The target is a DUF2200 domain-containing protein: MAPKTKKTISKKPAGKKVAQEPPAATSGKPRMFGMSFARIYPLYVQKVEKKGRKKTDVDQAICWLTGYTPQKLKEQIKLEKDVETFFNQAPRPNPKASKVTGTVCGVVIEEIKDLVMRKVRVLDKLVDEIAKGKPMDEVLRK

The starting design is a 63-residue minibinder: SKRERYKKLALRIAKRLMSEHGFNEFDARTAAFQFVDFDDPDPNLPDEEIERKVEERVKKFLQ

The predicted pose of the binder on its target:
Amino acid sequence: MAPKTKKTISKKPAGKKVAQEPPAATSGKPRMFGMSFARIYPLYVQKVEKKGRKKTDVDQAICWLTGYTPQKLKEQIKLEKDVETFFNQAPRPNPKASKVTGTVCGVVIEEIKDLVMRKVRVLDKLVDEIAKGKPMDEVLRK
Amino acid sequence: SKRERYKKLALRIAKRLMSEHGFNEFDARTAAFQFVDFDDPDPNLPDEEIERKVEERVKKFLQ
């Protein structure tokens, strides 16, 4: 009865990445910046739809904020662009976003220094207003 | 009110995510507020049970 194999390897050598450690911290950045925007987008849609508002209202708010057309927005979601890239590559960031102020998620928007973080909070605020029934012509600051 | 209760729960969940699980403030607050609203839990549940259910969802989402 020959003894068995001796190739019981609990770890792999050979130039391949081995076991995954906890993610290397991207120093100071939120994990959500590296998440696909496509993972967050349905949460916004569901929030407004539970209140009888429409997916297209969410799309309108995102397009207002970023300058994406509706078609370009769909493309970014389909391509699974991460949150940071999605906002940094926005074709025409809306300067009127500075008129979106106040508290959302327990933070004051105008106190936020990081530009991507502020844009996410502005979107959170717009979506919250849609969910509360605010008319779109008031949500989308003039 | 239900809205004020949920706001307090979301803040407590976010604090626990930061202190016990090492999530940064942005991730913890964003997800906690989203999932407290999304789950729309039974208002007759104790606060502690609502927090556990929502926190479990948030941890899975942020992984």

The site is largely helical. Target Pro30, Met32, Phe33, Met117, Val120 and Arg121 surround binder Phe26, on the binder's second helix. That helix also meets the target's Cys105–Val107 loop and Leu43, while the loop after it reaches target Lys47 and Lys50. Every structure and outcome here is computed, and none comes from an experiment.

## Phe33→Trp

Binder Phe33, in helix 2, rests against target Cys105. With tryptophan in place, the binder is predicted to underperform the running best, here the starting design. The indole still meets that cysteine, but binder Arg29 loses target Val107, so the larger ring may disturb the neighbouring packing.

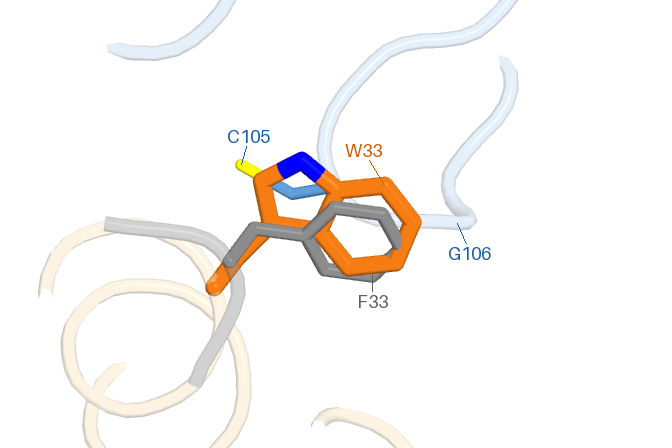
Phe33→Trp beside target Cys105 and Gly106, with the old side chain gray, the new one orange and target residues blue. Here and below, any dashes link polar atoms that lie close in one sampled model; only those that persist from model to model count as bonds in the text.

## His21→Asn

Binder His21, in helix 1, makes no lasting contact with the target. The computed call for asparagine is a gain, and it is carried forward. It makes no lasting contact either, but binder Gln34 and Phe38 now reach target Leu43, and binder Phe61 leans on target Arg39. The benefit is presumably indirect.

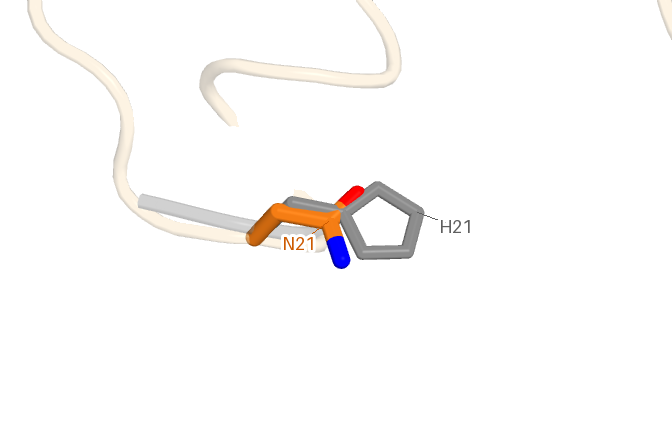
His21→Asn, with no target residue near enough to draw.

## Ala32→Arg

Binder Ala32 sits in helix 2 without engaging the target. What this substitution does to predicted binding is weaken it sharply. The arginine grazes target Cys105 and Gly106, the binder shifts, and its Arg3 loses target Asp128 and Lys132. There is probably too little room for a long side chain.

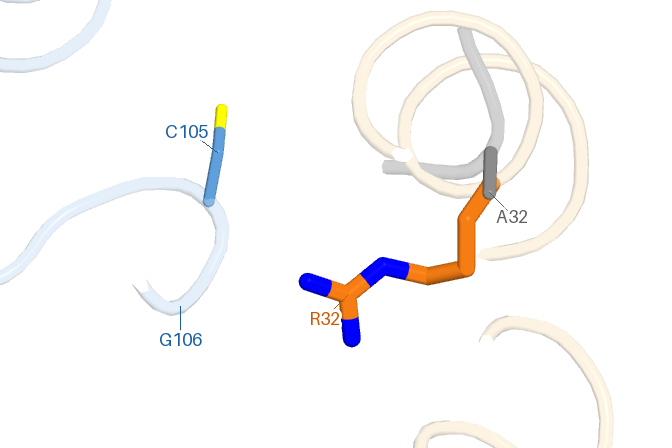
Ala32→Arg near target Cys105 and Gly106.

## Phe61→Ile

Binder Phe61, in helix 4, lies against target Met32, Met35 and Arg39, with a backbone hydrogen bond to that arginine. Modelled engagement of the target wanes greatly in this mutant. The binder can no longer be placed reliably, which suggests that a shorter, branched side chain cannot replace the broad ring.

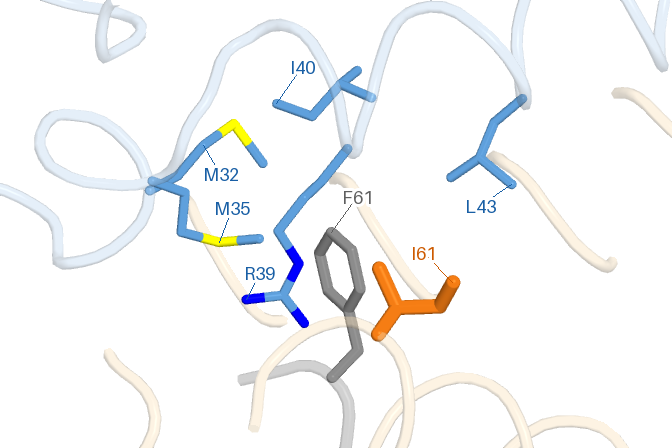
Phe61→Ile among target Met32, Met35, Arg39, Ile40 and Leu43.

## Gln34→Leu

Binder Gln34, in helix 2, touches target Leu43. Assessed with leucine here, the binder is expected to outperform the running best, and the substitution stays. Leucine contacts both target Leu43 and Tyr44, a hydrophobic surface that likely suits it better than a polar amide. Binder Phe23 also picks up target Arg31.

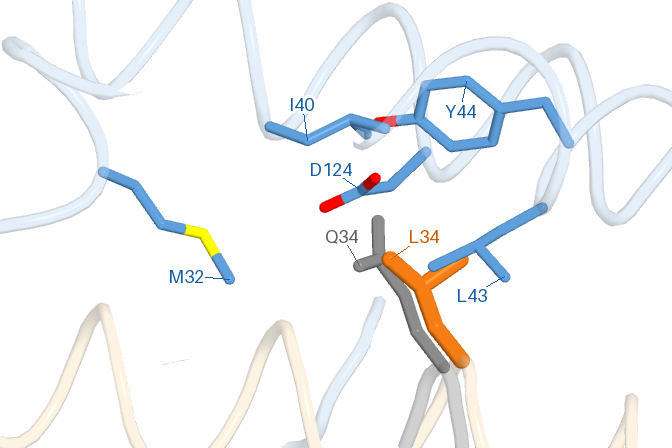
Gln34→Leu with target Met32, Ile40, Leu43, Tyr44 and Asp124.

## Ala32→Arg with binder Leu34

Binder Ala32, still without a steady partner, is replaced again, now with leucine two positions along. With arginine in place, the binder is predicted to fall far below the running best. It again skims target Cys105 and Gly106 and shifts, and binder Arg3 loses the same partners. New backbone hydrogen bonds elsewhere apparently cannot compensate.

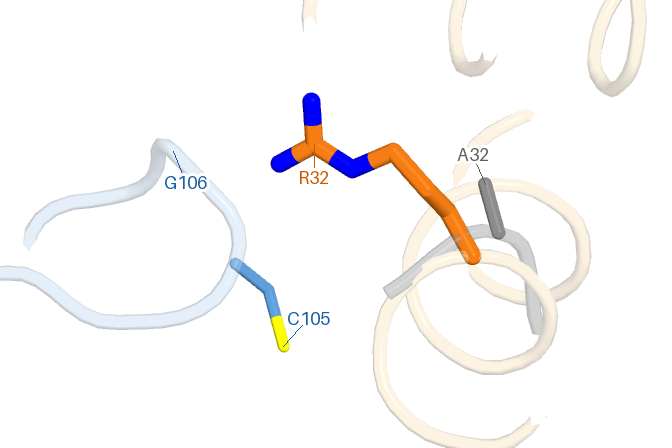
Ala32→Arg beside target Cys105 and Gly106.

## Pro41→Glu

Binder Pro41, in helix 3, has no persistent target contact. The modelled call for glutamate is a gain, making this mutant the running best. The glutamate stays clear too, but binder Asp40 forms a salt bridge with target Lys50, while binder Asp37 stops packing against target Lys47. Removing proline may free the backbone, or added negative charge may suit these lysines.

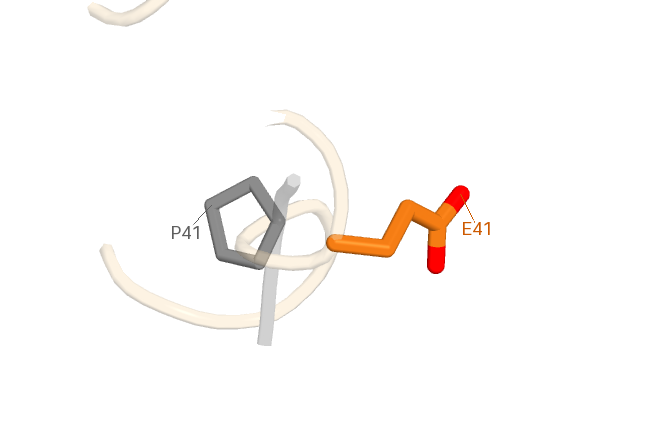
Pro41→Glu, with no target residue within drawing range.

## Leu34→Val

Binder Leu34 spans target Leu43 and Tyr44. What valine does to computed binding is weaken it severely. It keeps the target leucine but loses the tyrosine, so reach seems to matter as well as hydrophobicity. Valine's branching also suits a helix less well.

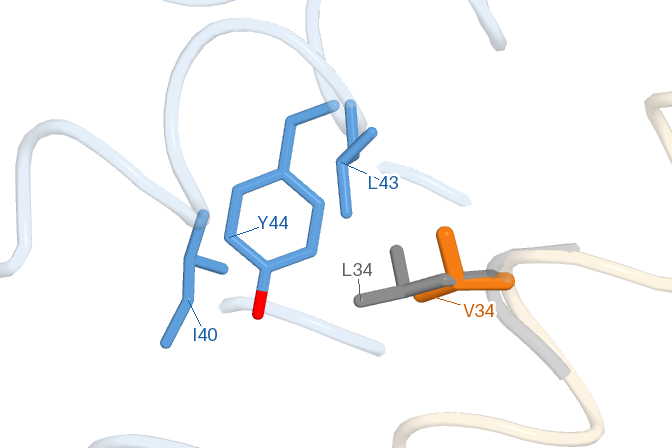
Leu34→Val facing target Ile40, Leu43 and Tyr44.

## Ala31→Leu

Binder Ala31, in helix 2, only brushes target Met32. Predicted engagement persists about unchanged in this mutant, so alanine stays. Leucine does settle against the methionine, but fuller contact brings no evident benefit.

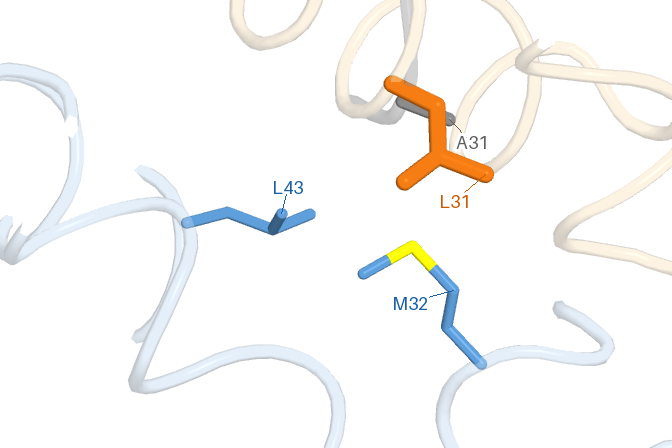
Ala31→Leu near target Met32 and Leu43.

## Arg29→Trp

Binder Arg29, in helix 2, hydrogen-bonds to the backbone of target Cys105 and Gly106 and lies along target Cys105 and Val107. Assessed in the model, the mutant badly underperforms the running best. Tryptophan touches target Cys105 and Gly106 without those bonds, suggesting that this loop favors arginine's flexible donors over bulk.

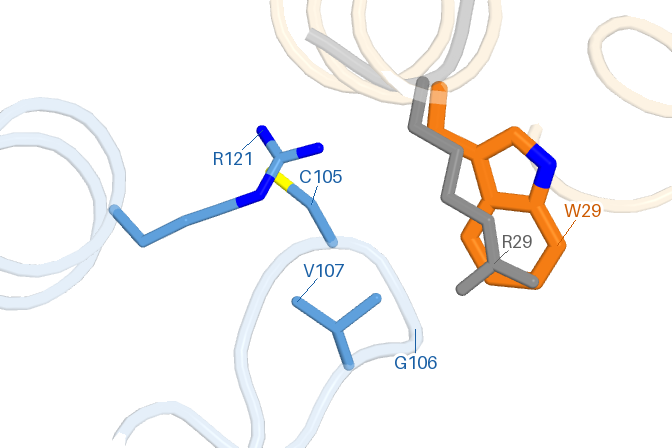
Arg29→Trp with target Cys105, Gly106, Val107 and Arg121.

## Asn24→Asp

Binder Asn24, in the loop before helix 2, touches target Pro30. With aspartate in place, the binder is predicted to roughly match the running best, and the substitution is not kept. The proline contact survives, so shape may matter more than charge here.

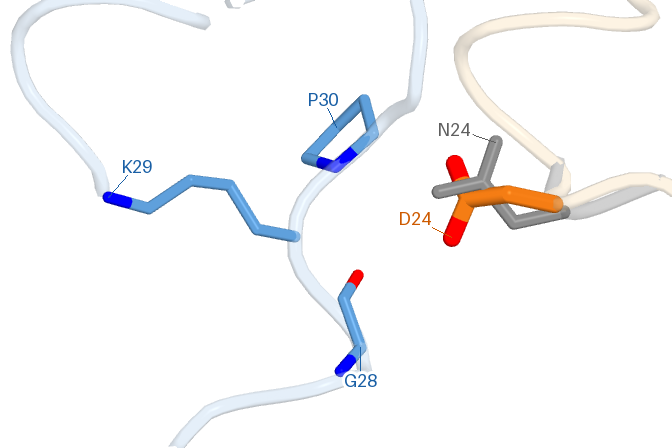
Asn24→Asp beside target Gly28, Lys29 and Pro30.

## Asn21→Tyr + Phe26→Tyr

Binder Asn21 has no steady partner, whereas binder Phe26 nestles among target Pro30, Met32, Phe33, Met117, Val120 and Arg121. The computed call for the pair is a large loss. Neither position changes partners, but salt bridges from binder Arg3 to target Asp128 and binder Asp40 to target Lys50 disappear. Burying a hydroxyl in the pocket could be costly, though neither substitution is tested alone.

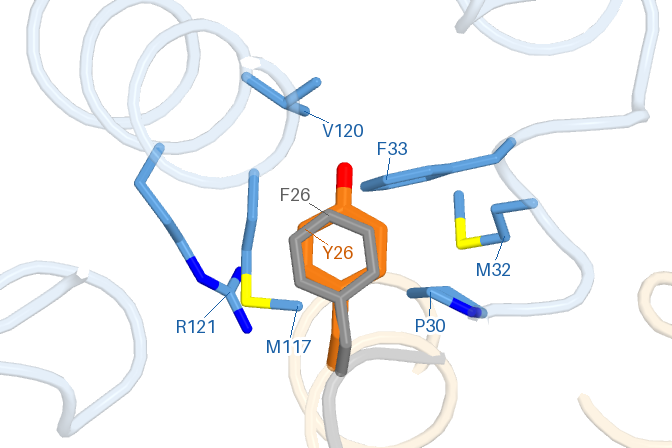
Phe26→Tyr among target Pro30, Met32, Phe33, Met117, Val120 and Arg121.

## Asp27→Glu

Binder Asp27, in helix 2, sits against target Pro30 and Arg31 and hydrogen-bonds to the backbone of target Arg31 and Met32. What glutamate is expected to do to binding is weaken it. It holds none of these contacts steadily. Aspartate probably caps the start of the target helix, and an extra methylene overshoots.

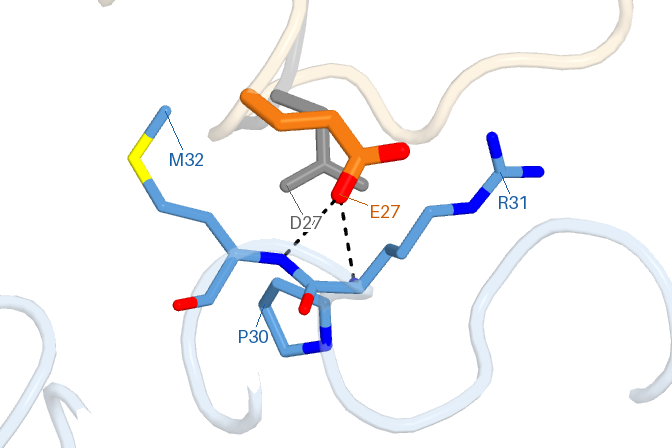
Asp27→Glu at target Pro30, Arg31 and Met32.

## Ala31→Met + Pro43→Ala

Binder Ala31 just reaches target Met32, and binder Pro43, in helix 3, has no stable contact. Modelled engagement intensifies in this mutant, and both substitutions are kept. The methionine presses against target Met32, while the new alanine stays off the interface. Binder Phe33 gains target Lys47, Asp124 and Asp128, although binder Arg29 loses its bond to target Gly106. Helix 2 may settle differently, but either substitution could be responsible, and leucine at binder position 31 made the same contact without benefit.

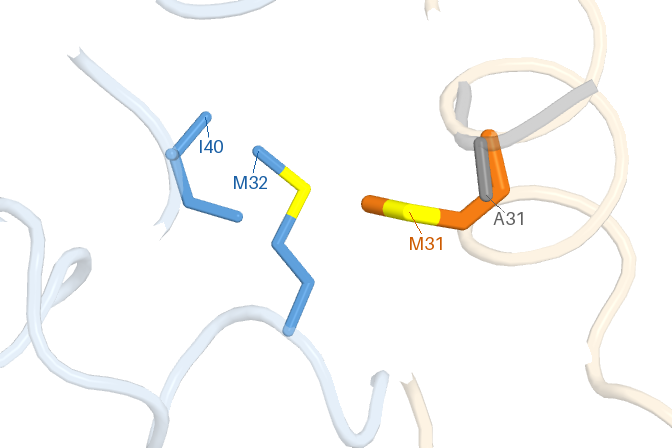
Ala31→Met near target Met32 and Ile40.

## Leu34→Asn + Asp40→Tyr

Binder Leu34 covers target Leu43 and Tyr44, and binder Asp40, in helix 3, pairs with target Lys50. Assessed together, these substitutions are predicted to leave the binder far behind the running best. Asparagine only skirts target Tyr44, Lys47 and Asp124, tyrosine finds no regular partner, and the binder moves, its Glu41 pairing with target Lys51. Lost hydrophobic packing and the lost salt bridge may both contribute.

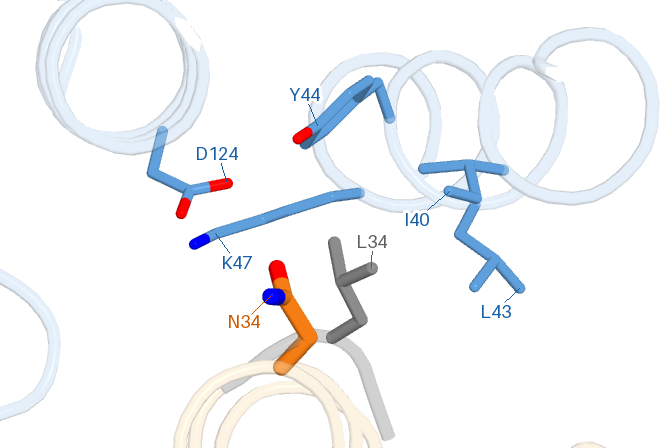
Leu34→Asn with target Ile40, Leu43, Tyr44, Lys47 and Asp124.

## Phe33→Lys

Binder Phe33 now contacts target Lys47, Cys105, Asp124 and Asp128, with a backbone hydrogen bond to the lysine. With this substitution in place, the binder is computed to underperform the running best by a wide margin. No dependable arrangement of the complex emerges. Despite the nearby acids, this spot seems to favor a phenyl ring's shape over a positive charge.

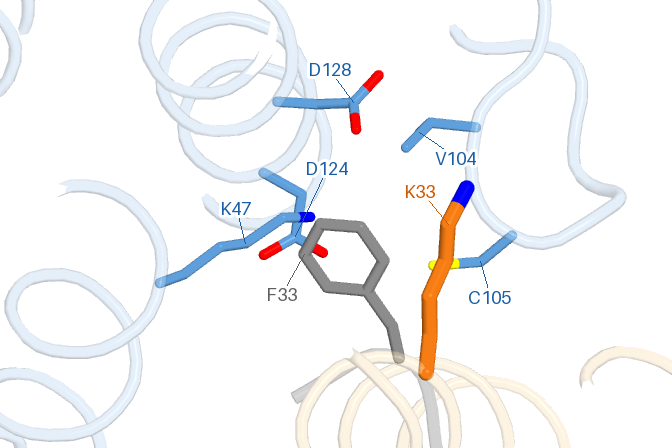
Phe33→Lys among target Lys47, Val104, Cys105, Asp124 and Asp128.

## Arg12→Lys

Binder Arg12, in helix 1, lies off the interface. The predicted call for lysine is essentially no change, and arginine stays. Lysine also finds no partner, as seems reasonable for a charge-preserving swap away from the site.

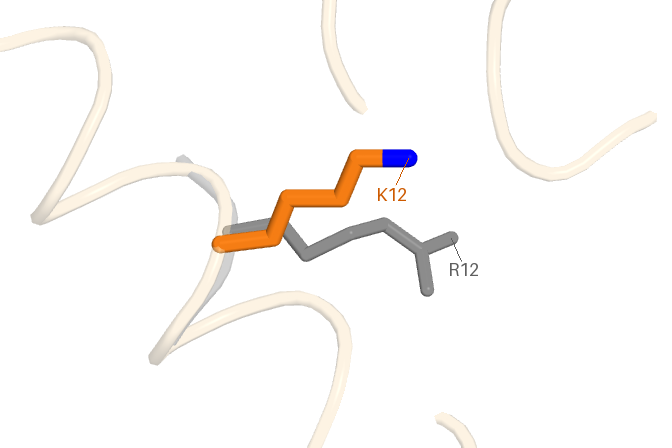
Arg12→Lys, with no target residue close enough to show.

## Leu62→Ile

Binder Leu62, in helix 4, touches target Met35 and makes a backbone hydrogen bond to target Arg31. What isoleucine does to modelled binding is leave it about as it is, so leucine remains. The isomer trades those contacts for packing against target Arg31, and binder Gln63 loses its backbone bond to that residue. The chain end appears tolerant.

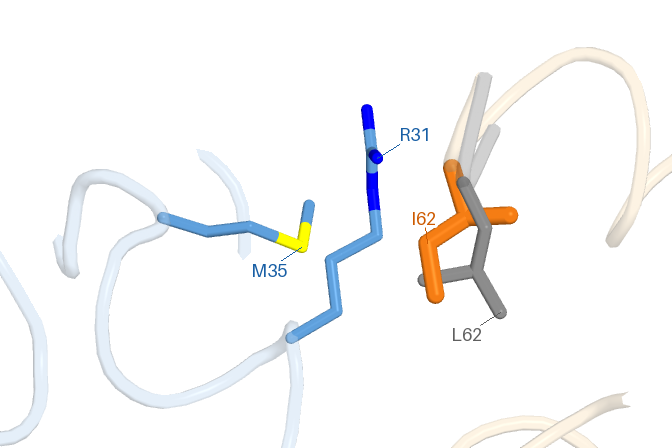
Leu62→Ile beside target Arg31 and Met35.

## The resulting design

The overall best carries His21→Asn + Ala31→Met + Gln34→Leu + Pro41→Glu + Pro43→Ala. It is predicted to bind far better than the start, with a confidently modelled interface.

Its sequence is: SKRERYKKLALRIAKRLMSENGFNEFDARTMAFLFVDFDDEDANLPDEEIERKVEERVKKFLQ

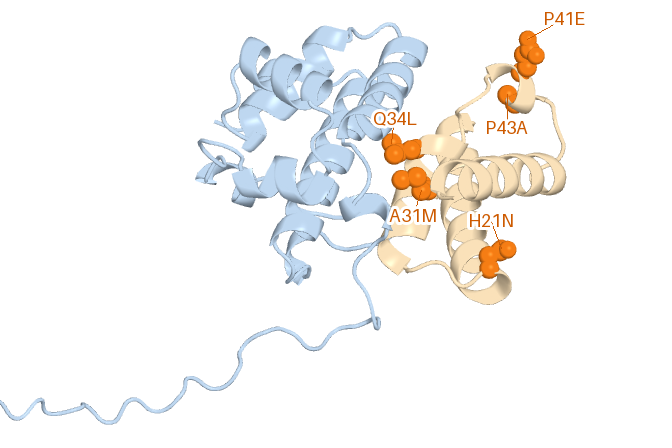
The whole final complex, with the target pale blue, the binder pale orange and side chains that differ from the start as orange spheres.

## What this target wants

The predictions favor a closely fitted helix 2. On the binder, that means Phe26 in the hydrophobic pocket, phenylalanine rather than tryptophan or lysine at 33, and Leu34 reaching target Leu43 and Tyr44. Binder Asp27 and Arg29 supply hydrogen bonds to the target backbone. Beyond that helix, the models favor the ring of binder Phe61, and the best design sets binder Asp37 and Asp40 against target Lys47 and Lys50.

Positions outside the contact surface also count: binder Asn21 and Glu41 each improve predicted binding, while Ala43 is supported only together with the interface residue Met31. The predictions argue against arginine at binder position 32, a short or polar side chain at 34, a longer acid at 27, tryptophan at 29, isoleucine at 61 and paired tyrosines at 21 and 26. Conservative swaps at binder positions 12, 24 and 62 are expected to matter little.